Designing a minibinder for a Chitinophaga DUF3108 protein

The target is a DUF3108 domain-containing protein from Chitinophaga, possibly just one domain of it. Its binding site combines strands and loops, with hydrophobic side chains lying among charged ones.

Target sequence: MKQFLTTFLVIGMLFPAMTGFGRQQTDGLYLSLSDYLGHHLYGSGSIKLHTRKAYLSVQSDAATQHVSRDSVFAVALTAGKTFRLIGHDYYEILNRNAQLLLYKRKVMSSGKAFPADTFRYYFSAGDGPVHELTSWNLKQAFPERASWADKLDTNFHQESDLIAYDSYHHMYKLEWLLQ

The starting binder, 94 residues long: SEEDIDEDDILSLFNKAEESSSSEEEEDEDSSGSSGSALREVKDALLDYVDSKAPGDPAFKADARKHIKSSEGNSDDLFQIFLYILDKIASLQQ

Folding the sequences together gives this model.
């Protein structure tokens, strides 16, 4: 059996690998913020979410392992999506930043029509609790930053602007301002 | 019932759909394409999952069905709906 696959340009898998730039293992658990920031996945195979259990399962070479939901910072799922896990809640992580993480969740209104792709946004200070992304919550999360409240008021004129992406710096505007 | 569909089965279907979704919702094949078929399989599995986990909640099922159908555009939107359903199902059991 040859290394077609080693050649990788791998044929069927060709192919996206070139666009994926060294994509290795994509699914697994991040047991800490530090592991998330360093791309250090726990597990070597598929994840079972076990929606009603206090644990997830992850495949390893040797066996299926049960990992307490309280021991997991985030879950990485196929296609590069990573979700902060808090109990049974999943928040899609939008960035990799040691001081500020940004999240989104789709808005689901009971029986009401909302515009497609309507999202609520959230943040955490590092691995702290997840809060709704509001100017008030941001001010409370970084109280030792003397100019932070003024920076927020000067740079954002409405709450929907808080998630703005700075294309020049290749990060969210909040991340750049928090530096 | 839950015996057939659980969340990891749905996640596997998403993985399949994402692998084919490079060809995504092209719909070129008239028969709604294989990627369209993969997403349809995901949608059907999500509906079965809701039925199995919340059989006595027709309002939730109707709401979930509405959101699932409105997402025919892409798998990213469906994945967000999947996470919403997981959250709702977990909260119903608590």
């Amino acid at each position: 059996m040859k290394q077609f696959l080693t050649t990788f340009l791998v044929i069927g898998m060709l192919f996206p690998a070139m666009t994926g730039f060294g994509r290795q293992q994509t699914d697994g658990l991040y047991l800490s913020l530090s592991d998330y920031l360093g791309h250090h996945l726990y597990g070597s195979g598929s994840i079972k979410l076990h929606t009603r259990k206090a644990y997830l399962s992850v495949q390893s070479d040797a066996a299926t392992q049960h990992v307490s939901r309280d021991s997991v910072f985030a879950v990485a799922l196929t296609a590069g999506k990573t979700f902060r896990l808090i109990g049974h809640d999943y928040y899609e992580i939008l960035n990799r930043n040691a001081q500020l993480l940004l999240y989104k969740r789709k808005v689901m209104s009971s029986g009401k029509a909302f515009p497609a792709d309507t999202f609520r946004y959230y943040f955490s200070a590092g691995d702290g609790p997840v809060h709704e992304l509001t100017s008030w919550n941001l001010k409370q999360a970084f109280p030792e930053r003397a100019s932070w409240a003024d920076k927020l008021d000067t740079n954002f004129h409405q709450e929907s602007d808080l998630i703005a992406y700075d294309s020049y710096h290749h990060m969210y505007k909040l991340e750049w301002l928090l530096q | 019932s839950e015996e057939d569909i659980d969340e990891d089965d749905i996640l596997s279907l998403f993985n399949k759909a994402e692998e084919s979704s490079s060809s995504e919702e092209e719909e070129d094949e008239d028969s709604s394409g294989s990627s369209g078929s993969a997403l349809r399989e995901v949608k059907d599995a999500l509906l079965d999952y809701v039925d199995s986990k919340a059989p006595g909640d027709p309002a939730f099922k109707a709401d979930a069905r509405k959101h699932i159908k409105s997402s025919e555009g892409n798998s990213d939107d469906l994945f967000q709906i999947f996470l919403y359903i997981l959250d709702k199902i977990a909260s119903l059991q608590q």

The binder meets the site mainly through helices 1, 3 and 4. Nothing here is measured in a lab: the structures are computed, and each effect is judged from a model's assessment of the interface.

Problem: Compared with the starting design, does the Q93W variant have better predicted binding?

Solution: No, it is on a par, and the substitution is not kept. Gln93, in a binder loop, rests against the target's Arg52, and tryptophan does the same. The larger ring seems to add little, despite small contact shifts elsewhere.

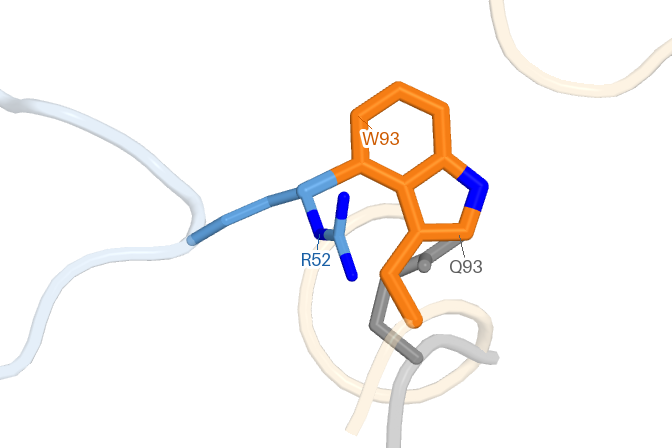
Q93W beside the target's Arg52, with the old side chain gray, the new one orange and target residues blue. Each close-up shows one of several predicted models, with close polar atoms joined by dashes; the text follows the consensus of the predictions, so the two can differ.

Problem: Is the interaction likely to be reinforced by Y84K?

Solution: No, it is predicted to be undermined. Tyr84, on binder helix 4, packs against the target's Met108. With lysine, the model cannot place the binder reliably, so the new contacts are unknown. A flexible, charged chain is probably a poor substitute for an aromatic ring against methionine.

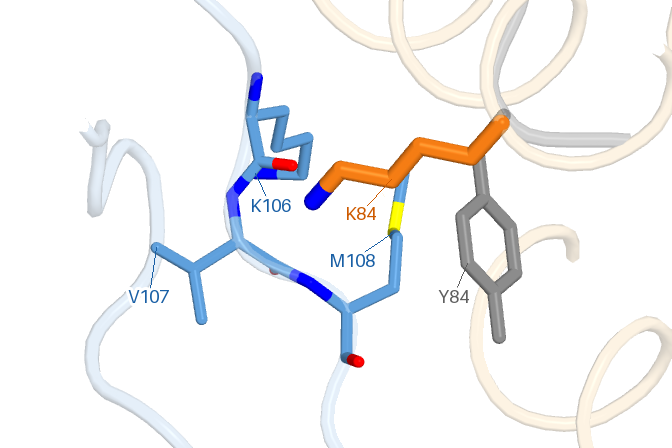
Y84K laid onto the earlier design's pose, with the target's Lys106, Val107 and Met108.

Problem: What happens to binding if we go with F82R?

Solution: Predicted binding gets weaker. Phe82, also on helix 4, lies against the target's Leu49, whereas the arginine variant has no dependable docking position. Putting a charge into this hydrophobic contact is a plausible cause.

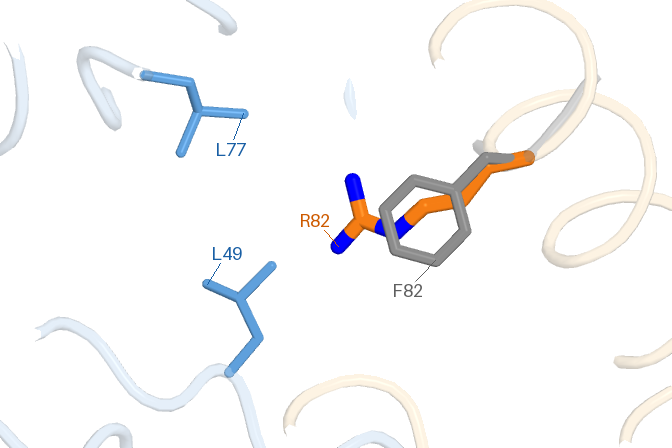
F82R with the target's Leu49 and Leu77.

Problem: Does E7M improve on the best design so far?

Solution: No, predicted binding declines. Glu7, on binder helix 1, touches the target's Leu49 and hydrogen-bonds to both the backbone and side chain of Thr51. The methionine variant's placement is uncertain. Methionine has a similar reach but no carboxylate, which suggests that those bonds matter.

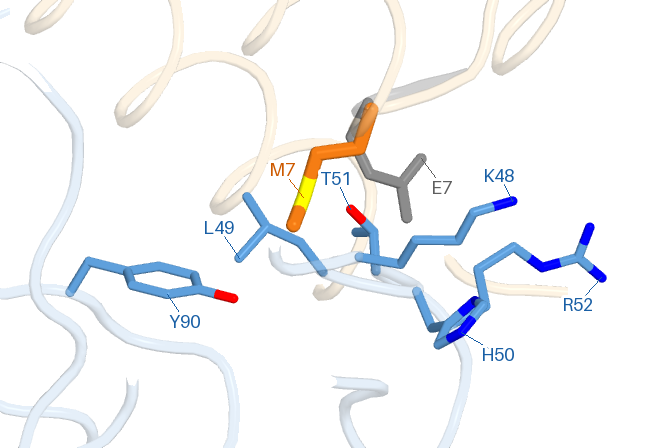
E7M laid onto the earlier design's pose, with target residues including Leu49, His50 and Thr51.

Problem: Is D8L likely to strengthen the interaction?

Solution: No, it likely weakens it. Asp8, on helix 1, sits against the target's Lys48, and leucine leaves the model unsure how the chains meet. An acidic group may suit the lysine's surroundings better than a hydrocarbon, although no salt bridge is modelled there.

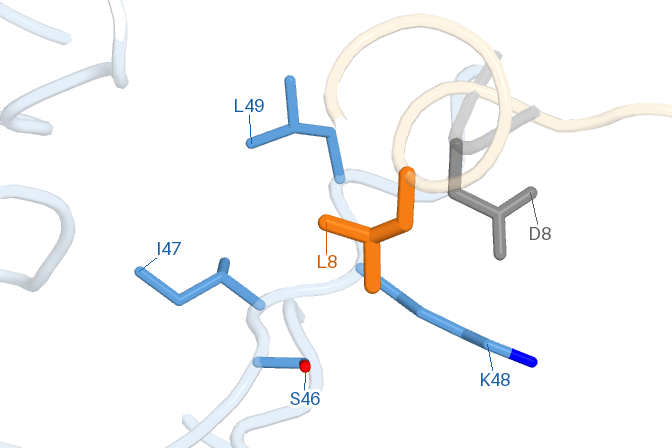
D8L with the target's Ser46, Ile47, Lys48 and Leu49.

Problem: What does I81T do to binding?

Solution: Very little, according to the prediction. Ile81, on helix 4, packs against the target's Lys106 and Met108. Threonine gives up that packing but hydrogen-bonds to Lys106, while binder Asp76 settles against the target's Lys81. The trade appears even, and the starting design remains the best so far.

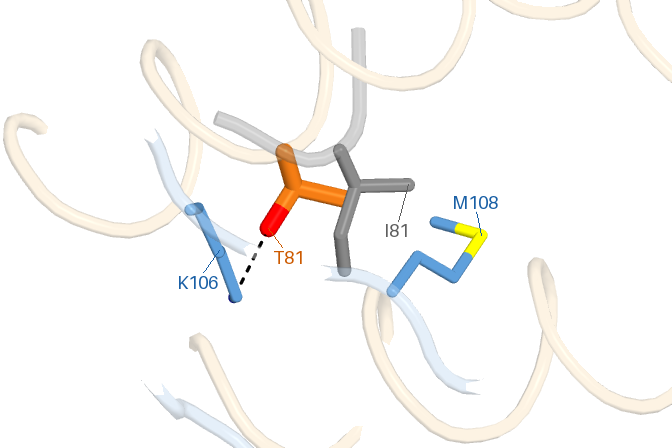
I81T with the target's Lys106 and Met108.

Problem: Does the E7G variant bind better than the best design so far?

Solution: No, computed binding declines, and no trustworthy arrangement of the complex emerges. Glycine removes the side chain that bonds to the target's Thr51 and touches Leu49, and it may also loosen helix 1. As with methionine, the missing carboxylate is a likely factor.

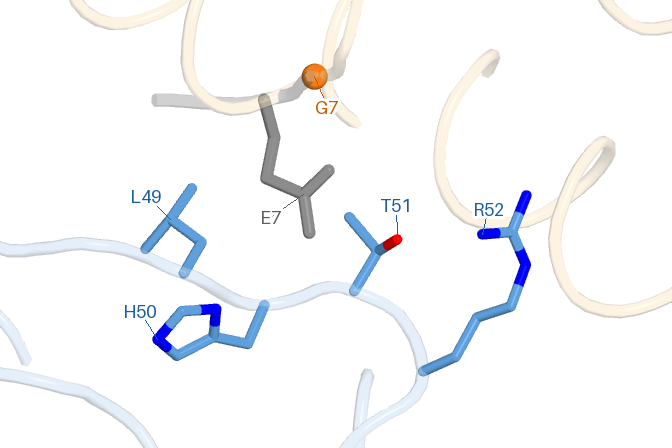
E7G with the target's Leu49, His50, Thr51 and Arg52.

Problem: Is F82N likely to reinforce the interaction?

Solution: No, it likely undermines it, and the binder's position again becomes uncertain. Asparagine is small and neutral, so arginine's charge and length cannot be the whole story at this position. Both substitutions remove the hydrophobic ring that meets the target's Leu49, which is probably the common cause.

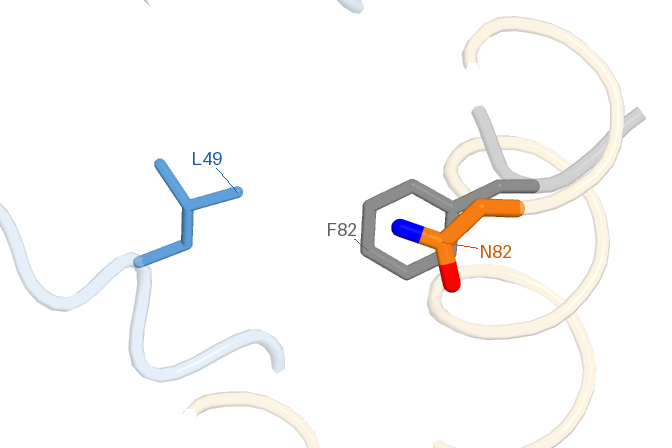
F82N with the target's Leu49.

Problem: What happens if we go with E7K?

Solution: Binding is expected to get weaker. Lysine cannot accept hydrogen bonds from the target's Thr51 as Glu7 can, and it brings positive charge toward Arg52. This variant also lacks a reliable docking position. Methionine, glycine and lysine all losing points to a need for the glutamate's acidic tip.

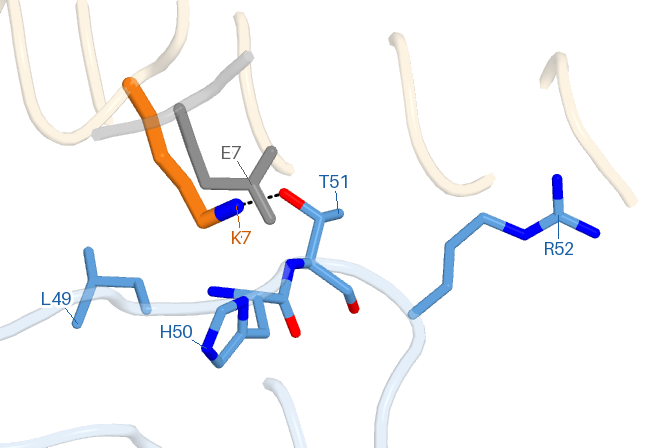
E7K with the target's Leu49, His50, Thr51 and Arg52.

Problem: Compared with the best design so far, does H67N improve binding?

Solution: Yes, predicted binding improves, and the substitution is carried forward. On binder helix 3, asparagine does what His67 does, packing against the target's Met108 and hydrogen-bonding to the backbone of Ser109. Binder Asp8 gains a bond to the backbone of target Leu49, but that also appears with Q93W, without benefit. The contacts therefore do not explain the gain.

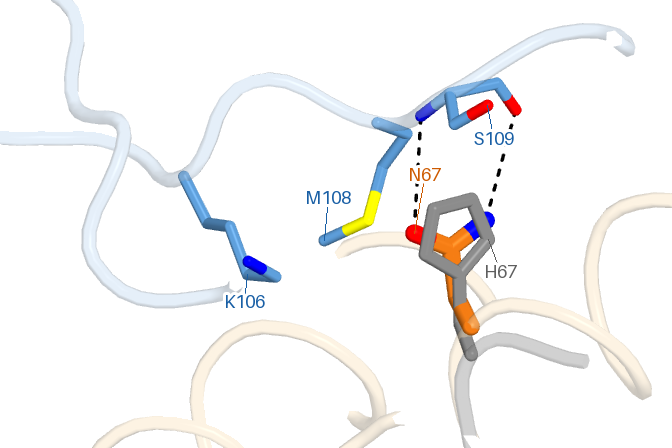
H67N with the target's Lys106, Met108 and Ser109.

Problem: Is the interaction likely to be reinforced by adding F79L?

Solution: No, it is likely left as is, so phenylalanine stays. Phe79, on helix 4, contacts the target's Leu77, Thr78 and Phe83. Leucine keeps only Phe83, but binder Leu83 now reaches Leu77. A neighbor may thus make up for the smaller hydrophobic side chain.

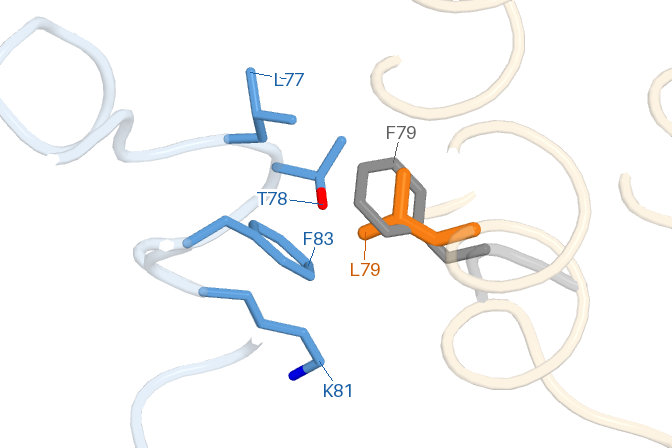
F79L with the target's Leu77, Thr78, Lys81 and Phe83.

Problem: What happens to binding with D87S?

Solution: Predicted binding improves greatly, and D87S joins H67N in the best design so far. Asp87, on helix 4, forms a salt bridge with the target's Arg105 but also lies close to its negatively charged Asp89. Serine hydrogen-bonds to Arg105 and carries no charge, so relief of repulsion plausibly outweighs the lost salt bridge.

The surrounding contacts shift too. Binder Tyr84 now packs against Arg105, Phe60 reaches the target's Met108 as Ile81 leaves it, and Asp63 bonds to the backbone of target Gly111. Binder Asp77 also no longer sits near the like-charged target Asp117.

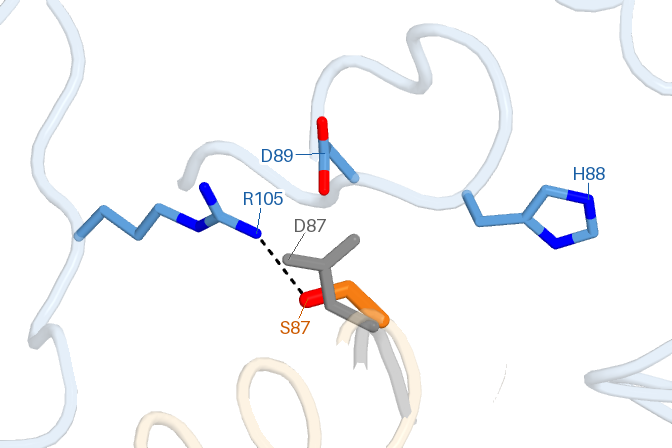
D87S with the target's His88, Asp89 and Arg105.

Problem: Does S91R improve on the best design so far?

Solution: No, predicted binding is on a par, and serine is retained. Ser91, on helix 4, has no consistent contact with the target. Arginine forms a salt bridge with the target's Asp89 but approaches the positive Arg105. This mirrors the situation of Asp87, and attraction and repulsion may cancel.

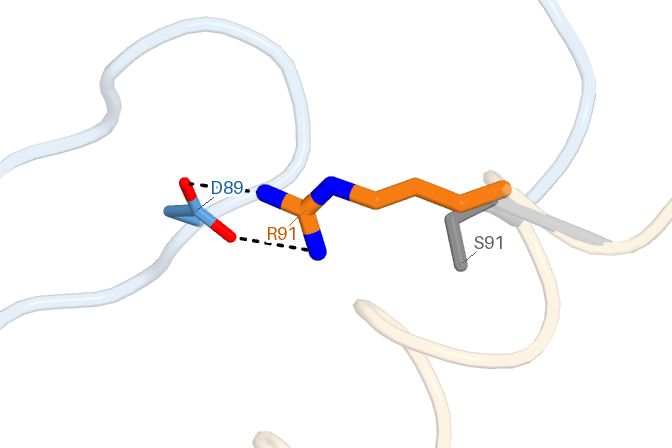
S91R with the target's Asp89.

Problem: Is I89F likely to strengthen the interaction?

Solution: No, it likely weakens it, and is set aside. Ile89, on helix 4, only grazes the target's Thr51 and Arg52, and phenylalanine brushes Thr51 alone. Elsewhere, binder Ala64 gains contact with the target's Met108. These small changes do not account for the decline, though the ring may fit poorly within the binder.

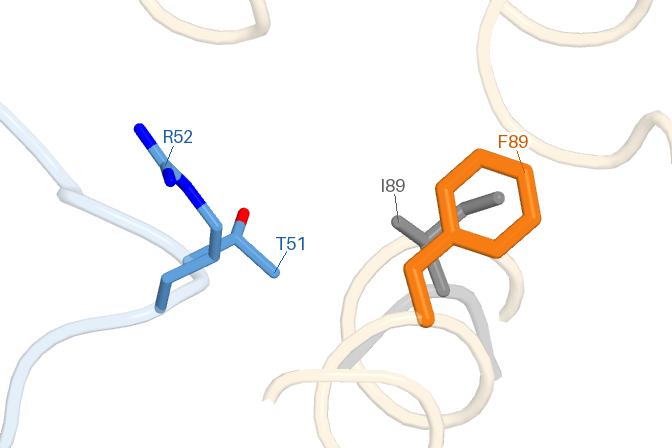
I89F with the target's Thr51 and Arg52.

Problem: What happens if we go with D8W?

Solution: Predicted binding gets much weaker, so aspartate stays. Asp8 lies against the target's Lys48 and hydrogen-bonds to the backbone of Leu49. Tryptophan packs against Ser46 and Lys48 but loses that bond. Binder Glu7 also loses its bond to the backbone of target His50, while Phe60 and Tyr84 part from the target's Met108 and Arg105, respectively. New contacts, including binder Tyr49 and Ile89 with target Thr51, apparently do not compensate. Together with D8L, this suggests that larger hydrophobic residues suit this position poorly.

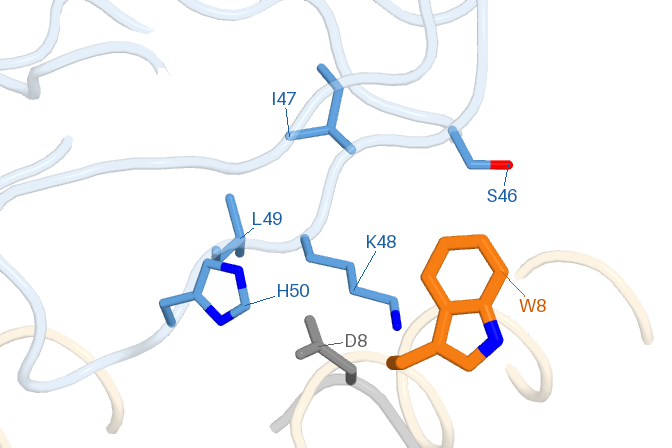
D8W with the target's Ser46, Ile47, Lys48, Leu49 and His50.

The best design overall carries H67N and D87S. It has a confidently modelled interface and is predicted to bind far better than the start.

Final sequence: SEEDIDEDDILSLFNKAEESSSSEEEEDEDSSGSSGSALREVKDALLDYVDSKAPGDPAFKADARKNIKSSEGNSDDLFQIFLYILSKIASLQQ

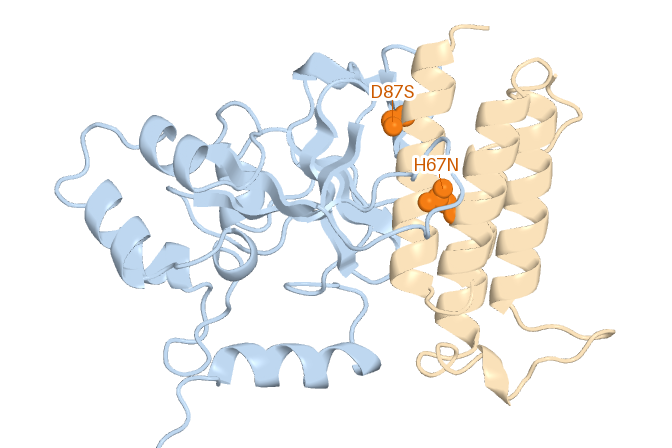
The final complex, with the target pale blue, the binder pale orange and the side chains that differ from the start as orange spheres.

Against this target, the predictions favor acidic residues at binder positions 7 and 8, where Glu7 and Asp8 hydrogen-bond to the target stretch from Leu49 to Thr51. They favor keeping the aromatic Phe82 and Tyr84, although Phe82 has no direct target contact in the final model. Small, neutral hydrogen-bonding residues do well at position 67, beside the target's Ser109, and especially at 87, beside Arg105.

Position 79 accepts phenylalanine or leucine against the target's Phe83, and 81 accepts isoleucine or threonine against Lys106. The salt bridges from binder Asp76 and Asp77 to target Lys81 and Lys106, and the hydrogen bonds from Gln80 to Glu92 and Lys106, are present in both the starting and final models but remain untested.

The predictions argue against removing the acid at 7, hydrophobic bulk at 8, polar replacements at 82, lysine at 84 and phenylalanine at 89. Larger side chains at 91 and 93 bring no computed gain. Near the target's Asp89 and Arg105, where a charge attracted to one can be repelled by the other, they favor a neutral hydrogen bond.